# Reading a nanobody interface on an Hsp20 family protein

The surface covered here is a patch of β-strands, bordered by a short helix and a loop, on an Hsp20/alpha crystallin family protein from Halobacteriales. All structures and binding effects below are predictions, with nothing measured.

Target: MTIREIGRSVGSAVLQRVGRAASKVQESKPLPVDLLESDDAYLVVFDAPGATGSDVQVRYAEGAVHVRIDRFRDYYEGFEMLFPGRGLSLDGKADLPTDAVVDANEASATLTEHGTLRVRVPKRAEEKGESDSVSAEA

Starting nanobody: QGQLVESGGGLVQPGGSLRLSCADAGDNFSKYDMAWYRQAPGKERELVARITSSNFKLYADFVKGRFTISRDNAKSTLYLQMNSLKPEDTAMYYCARENLGYGGDNYWGQGTRVTVSA

A model of the two together, with the target as the first chain:
């Protein structure tokens, strides 16, 4: 018997345990996020690594954007999993400023090919300014 | 749970527009998340856009602002406005009623064909 066979047996069990722990650590941390503001909207940008549109759920509630990603491992024929380190169930949250006044019904998101999720939340007219307040025109 | 019937597909030149509709014959349209998927020959079915029961919209990156998903709960109808169409948009377009869980079966319409001929 070779050292390789002995090392493989012990190393594989340890690697799988460490990989599962790493996966859970990633799943416990919120997705990294940027919050941006323009005159007419907030833009929230989450990391969304390895996700397709079917993996992503986005909602706006209680002044915050919420993201859930449930992604899957592909099957790679001829390969054995030694270190399952990627998190599969990922969460993100971004609170908008406490004084934000938004039109949540017009919020939308785009999942980019580069693995980011861009969530646009438009401001209501009073936050955009009063120049187009139609009360003066009526 | 009612049938989903898509309409509005057809043949269009590049740069043209089409408006797809999906009528839901069921009783509870307004409580479902709804989506458009597409499938080109030899390719896997892919999400184009989703609109939740609370009107939140998600788009695939390839849409790049050219399509707009919407719903009219009073008419139990889902829409996809498709502008600036390209030959690569050629596919069968399917309406889907999505269940609460992910990874489960959707309810699918029969599809409507969109052909963008160069």
């Amino acid at each position: 018997m070779t050292i390789r066979e002995i090392g493989r047996s012990v190393g594989s069990a340890v690697l799988q345990r460490v990989g599962r722990a790493a996966s859970k650590v990633q799943e416990s941390k919120p997705l990294p996020v940027d919050l941006l503001e323009s005159d007419d909207a907030y833009l929230v940008v989450f990391d969304a690594p390895g996700a397709t549109g079917s993996d992503v759920q986005v909602r706006y509630a209680e002044g915050a954007v919420h993201v859930r990603i449930d992604r899957f491992r592909d099957y790679y024929e001829g390969f054995e999993m030694l270190f399952p380190g990627r998190g599969l169930s990922l969460d993100g949250k971004a609170d908008l400023p406490t004084d934000a006044v938004v039109d949540a019904n017009e919020a939308s998101a785009t999942l980019t090919e580069h693995g980011t999720l861009r969530v646009r939340v438009p401001k209501r007219a009073e936050e955009k300014g009063e120049s187009d307040s139609v009360s003066a025109e009526a | 749970q009612g049938q989903l019937v898509e309409s509005g597909g057809g043949l269009v030149q590049p740069g043209g527009s089409l408006r797809l509709s999906c009528a839901d014959a069921g009783d509870n349209f307004s409580k479902y998340d709804m989506a458009w998927y597409r499938q080109a020959p030899g390719k896997e079915r892919e999400l184009v856009a989703r609109i939740t029961s609370s009107n939140f919209k998600l788009y695939a990156d390839f849409v790049k602002g050219r399509f707009t998903i919407s719903r009219d709960n009073a008419k139990s109808t889902l829409y996809l406005q498709m502008n600036s169409l390209k030959p690569e948009d050629t596919a069968m377009y399917y309406c889907a009623r999505e269940n609460l869980g992910y990874g489960g079966d959707n309810y699918w319409g029969q599809g409507t064909r969109v052909t963008v001929s160069a």

Numbering is sequential along each chain, with no antibody scheme applied. The starting binder cannot be placed reliably on the target.

## L100W

The binder's CDR3 residue L100, which has no assignable contacts, becomes tryptophan. As modeled, this appears to impair binding. Neither design has a trustworthy pose to explain why, and the start remains the running best.

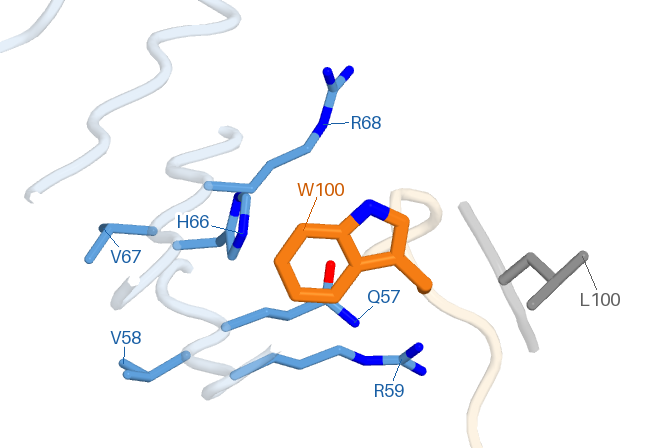
L100W near target Q57, R59 and R68, with the old binder laid onto the new pose (old side chain gray, new orange, target residues blue). Only one of the repeated predictions is pictured each time, with dashes for its possible hydrogen bonds; the text goes by what most predictions agree on, which may be fewer bonds.

## L58F

In CDR2, L58, also without assignable contacts, becomes phenylalanine. The predicted grip tightens, making this the running best. A defined pose appears, with the ring against target G53, V56, A109, L111 and L117. Covering that hydrophobic patch probably anchors the binder.

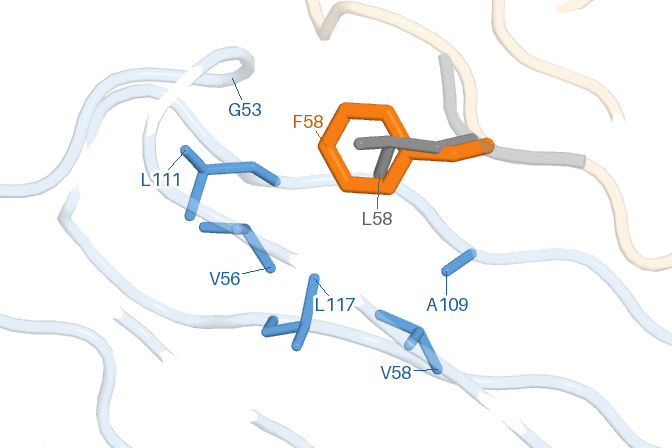
L58F with target V56, A109, L111 and L117.

## F56L+F58L

Two binder phenylalanines become leucine: the new F58, and F56, which lies against target V58, Y60, A107, S108, A109 and V119. With both in place, computed binding rises, and the variant is kept.

Binder L56 meets target V58, R59 and A107, while L58 meets target A109 and T110. Binder Y37 gains contact with target S54, and binder K57 loses a salt bridge to target E106. Since position 58 has reverted, F56L alone accounts for the gain over the start, perhaps because leucine fits more easily between the target strands.

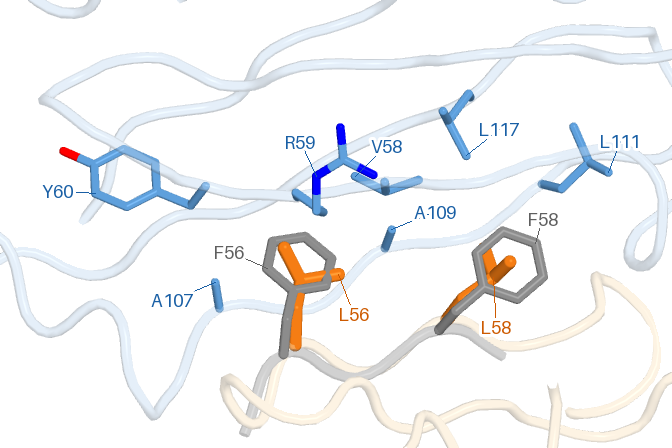
F56L+F58L with target V58, R59, A107 and A109.

## T52S+S54D

Binder T52, which grazes target V58, loses a methyl group, and binder S54, skimming target A104 and N105, becomes acidic. The expected hold stays about the same, so neither substitution is kept. The light contacts persist and the aspartate also brushes target Y60, suggesting that neither position bears much load here.

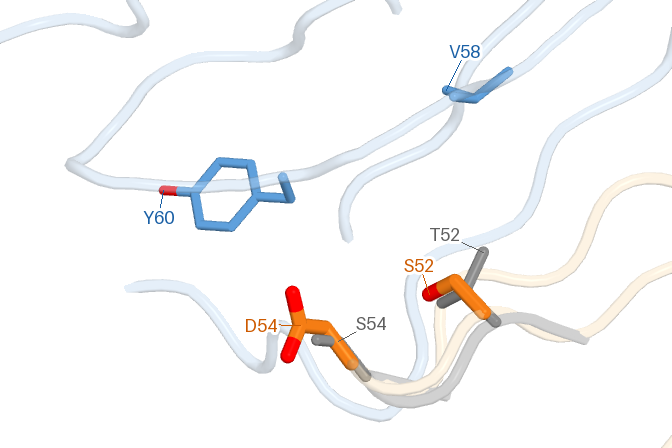
T52S+S54D with target V58 and Y60.

## L56F+K57R

Binder L56, against target V58, R59 and A107, returns to phenylalanine. Arginine replaces K57, which touches target S108 and forms backbone hydrogen bonds with target A107 and A109. The predicted interaction is greatly weakened, and the variant is dropped.

No reliable pose remains. Restoring the starting F56/L58 pair may be responsible, though the arginine could contribute.

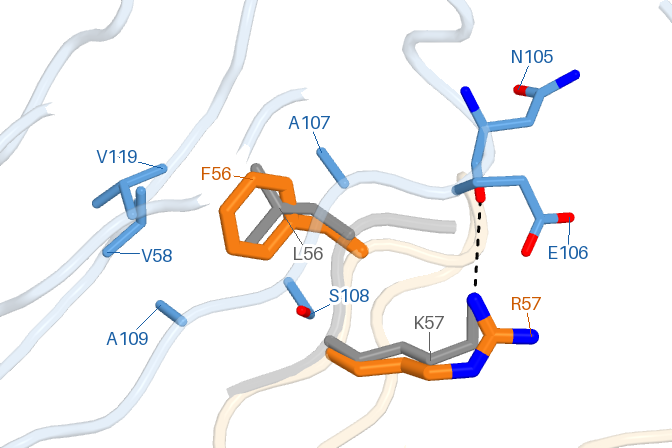
L56F+K57R with target V58, A107, S108 and A109.

## K57P+L100W

Proline replaces the backbone-paired binder K57, and tryptophan replaces L100, which rests on target Q57. When modeled, the pair appears to impair binding severely and is discarded.

The binder has no dependable placement. Proline lacks the amide hydrogen used in strand pairing, making it a plausible culprit, but its effect is not isolated.

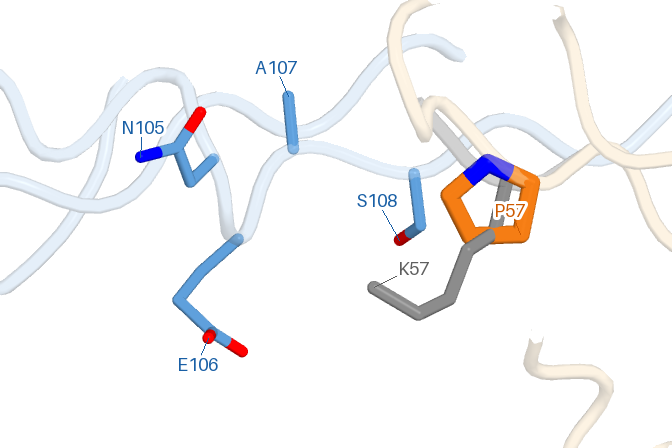
K57P with target N105, E106, A107 and S108.

## N99L+L100W+G103L

Three CDR3 positions change: L100 touches target Q57, while N99 and G103 make no lasting contact. The computed grip tightens, and all three substitutions carry forward.

W100 spreads over target Q57, V58, R59, H66, V67 and R68, and L103 covers target D55 and Q57. The backbones of binder L99 and L47 hydrogen-bond to target Q57 and S54, respectively. Broader coverage of the sheet probably helps. L100W appeared in two losing variants, so any benefit from it seems to depend on the surrounding sequence.

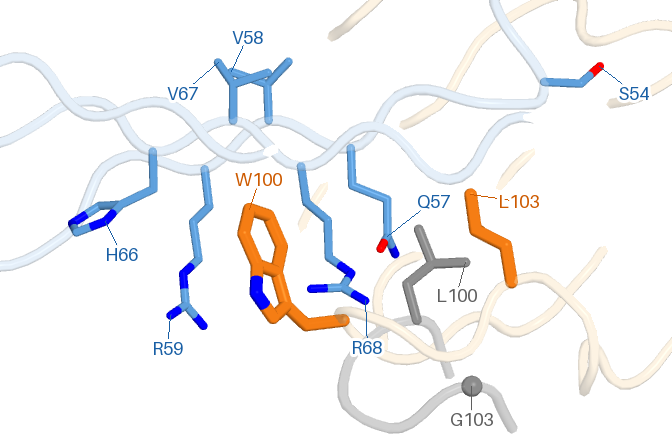
L100W and G103L near target Q57, R59 and R68, with the old binder laid onto the new pose.

## R50L+T52V+Y59I

Three CDR2 residues become aliphatic. Binder R50 hydrogen-bonds to the backbone of target G53 and V56, T52 leans on target R59, and Y59 pairs backbones with target A109. With these substitutions, predicted binding falls sharply, and none is kept.

No credible pose survives. Leucine cannot reproduce arginine's side-chain hydrogen bonds, a likely cost, although the three effects cannot be separated.

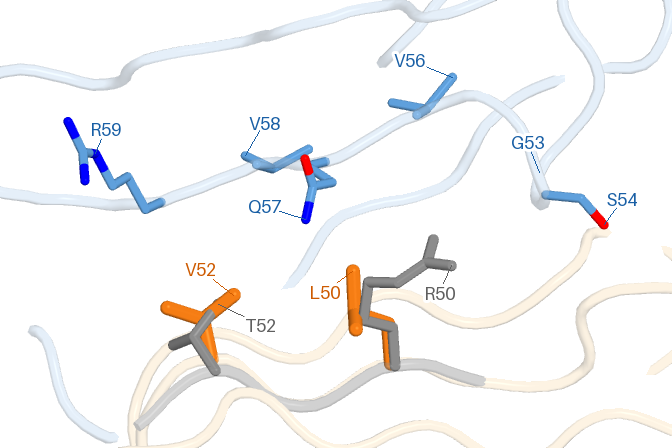
R50L and T52V near target G53, V56 and R59, with the variant laid onto the earlier design's pose.

## L58I+Y102K

Binder L58, against target A109 and T110, becomes isoleucine, and Y102, just reaching target Q57, becomes lysine. The hold is expected to loosen, so the running best stands.

I58 keeps target A109 but trades T110 for V58, while K102 still only grazes target Q57. The β-branched side chain may fit less well, or the added charge may matter.

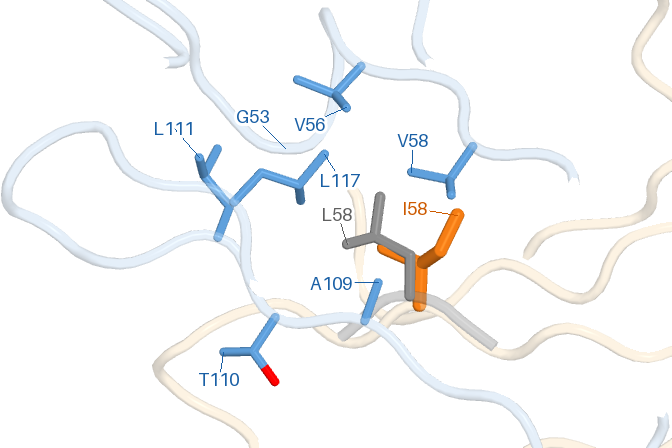
L58I with target V58, A109 and T110.

## T52S+S53D

Binder T52, on target R59, becomes serine, and S53, without a stable partner, becomes aspartate. The modeled interaction is strengthened, and both are retained.

S52 stays against target R59, which D53 lightly touches. Binder D33 gains a hydrogen bond to target Q57, binder S54 gains one to the target Y60 backbone, and binder L56 reaches target S108. An acid near arginine may help, as may a resettled loop, but neither substitution is tested alone.

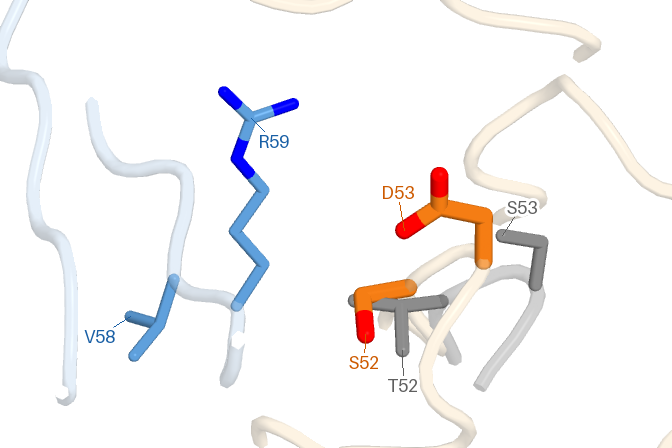
T52S+S53D with target V58 and R59.

## L56I+L58Q

Binder L56, contacting target V58, R59, A107 and S108, becomes isoleucine. L58, contacting target V56, A109 and T110, becomes glutamine. In the model this appears to impair binding, so both leucines stay.

I56 keeps its predecessor's contacts and adds target Y60. Q58 exchanges packing for a hydrogen bond to the target G53 backbone, and binder Y59 loses its pairing with target A109. The new bond probably cannot repay those losses.

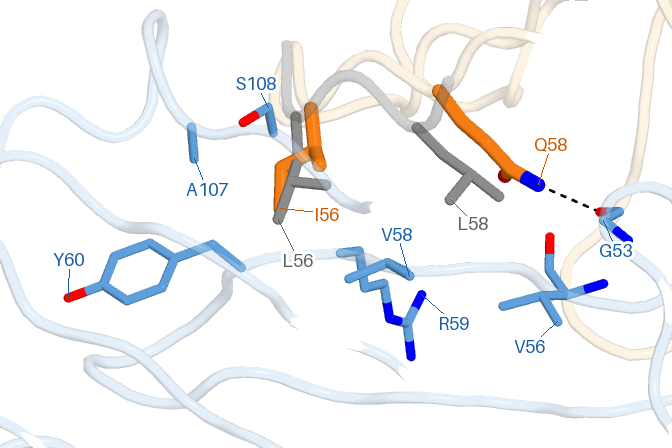
L56I+L58Q with target G53, V58, Y60 and A107.

## G101D

Binder G101, whose backbone hydrogen-bonds to target Q57, becomes aspartate. The predicted grip loosens, and glycine stays.

D101 preserves that bond and even adds a salt bridge to target R68, while contact with target S108 passes from binder L56 to K57. The contacts do not explain the loss. Possibly the loop needs glycine's flexibility, or desolvating the acid costs too much.

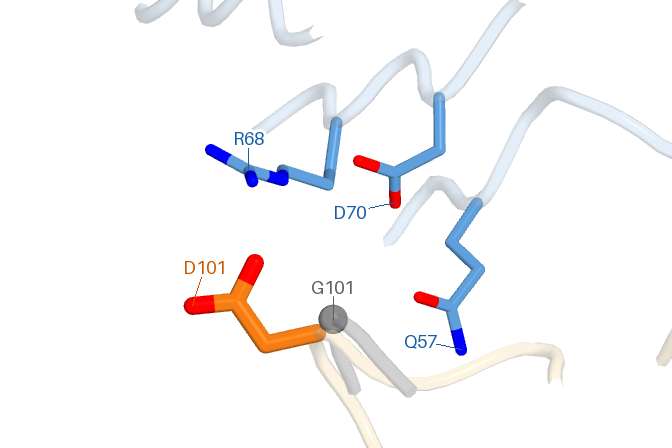
G101D with target Q57, R68 and D70.

## E98N+Y102R

Binder E98 and Y102, both in glancing contact with target Q57, become asparagine and arginine. With the pair in place, computed binding rises, giving a new running best.

Both still only skim that glutamine, though binder L103 now also touches target V56. A more positive CDR3 might suit nearby target D55, but the contacts offer little explanation.

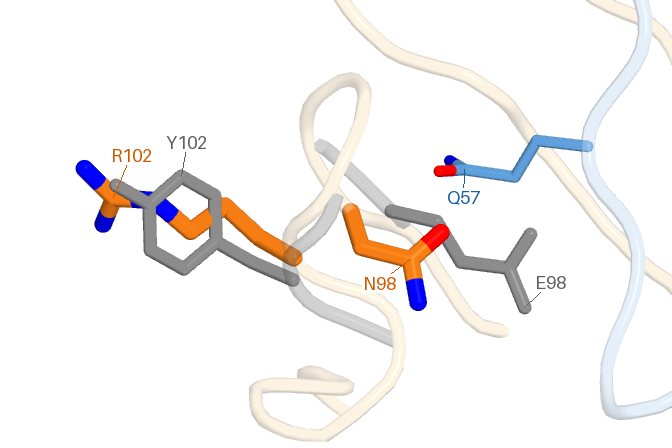
E98N+Y102R with target Q57.

## R50G+L103H

Glycine replaces binder R50, which bonds to the target backbone at G53 and V56. Histidine replaces L103, which covers target D55, V56 and Q57. The hold is predicted to loosen greatly, and the variant is set aside.

G50 has no stable contact, and H103 moves to target D70. Binder L56 and D61 pick up target Y60 and T110, respectively. Losing two neighboring anchors probably outweighs those additions.

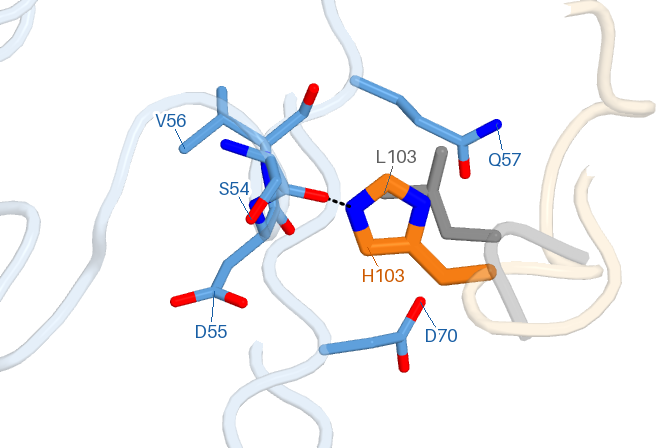
L103H with target D55, V56, Q57 and D70.

## S54D+N55G

Binder S54 and N55 become aspartate and glycine. The original residues touch target Y60 and N105, respectively, and hydrogen-bond to their backbones. The computed interaction is much weakened, leaving the running best unchanged.

D54 keeps its bond and adds contact with target R59, but G55 merely brushes target N105 and A107. Binder R50 also loses its bond to target G53. S54D was tolerated alongside T52S earlier, which casts suspicion on N55G, though the background differed.

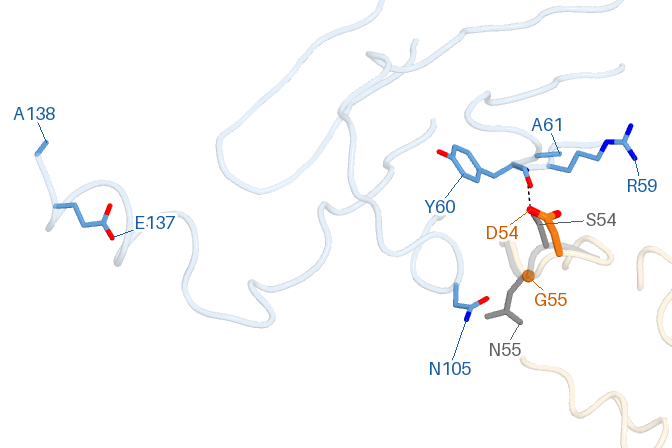
S54D+N55G with target R59, Y60 and N105.

## What this target wants from a binder

The best design overall carries T52S+S53D+F56L+E98N+N99L+L100W+Y102R+G103L. It is predicted to bind far better than the start, with a confidently modeled interface.

Final nanobody: QGQLVESGGGLVQPGGSLRLSCADAGDNFSKYDMAWYRQAPGKERELVARISDSNLKLYADFVKGRFTISRDNAKSTLYLQMNSLKPEDTAMYYCARNLWGRLGDNYWGQGTRVTVSA

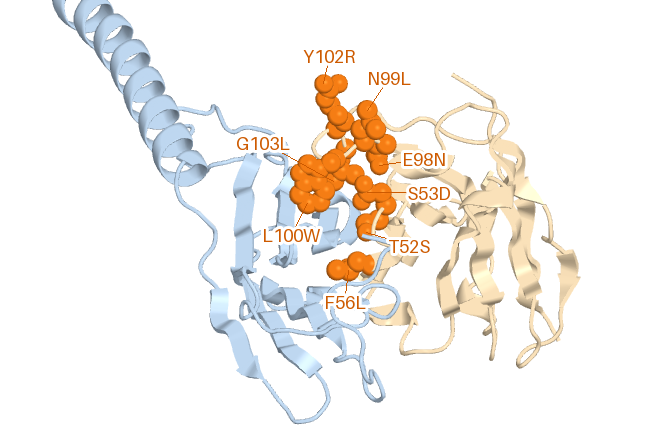
The final complex, with the target pale blue, the binder pale orange and side chains that differ from the start as orange spheres.

The predictions favor a CDR2 that pairs like a β-strand, with the backbones of binder K57 and Y59 against the target's A107 to A109 segment. Leucines at binder positions 56 and 58 supply the adjacent packing. Binder R50, S54 and N55 provide polar side chains that bond to the target backbone, while small S52 and acidic D53 sit by target R59.

In CDR3, they favor W100 across the sheet together with L99 and L103, glycine at 101, and the N98/R102 pair. Target Q57 is the hub, hydrogen-bonding to binder D33 and the backbones of L99 and G101. Framework Y37 and L47 cover the target's short helix.

The predictions disfavor aspartate at binder position 101, despite its salt bridge. On evidence from combined substitutions, they also argue against removing binder R50 or N55, proline at 57, phenylalanine at 56 alongside L58, isoleucine or glutamine at 58, and histidine at 103.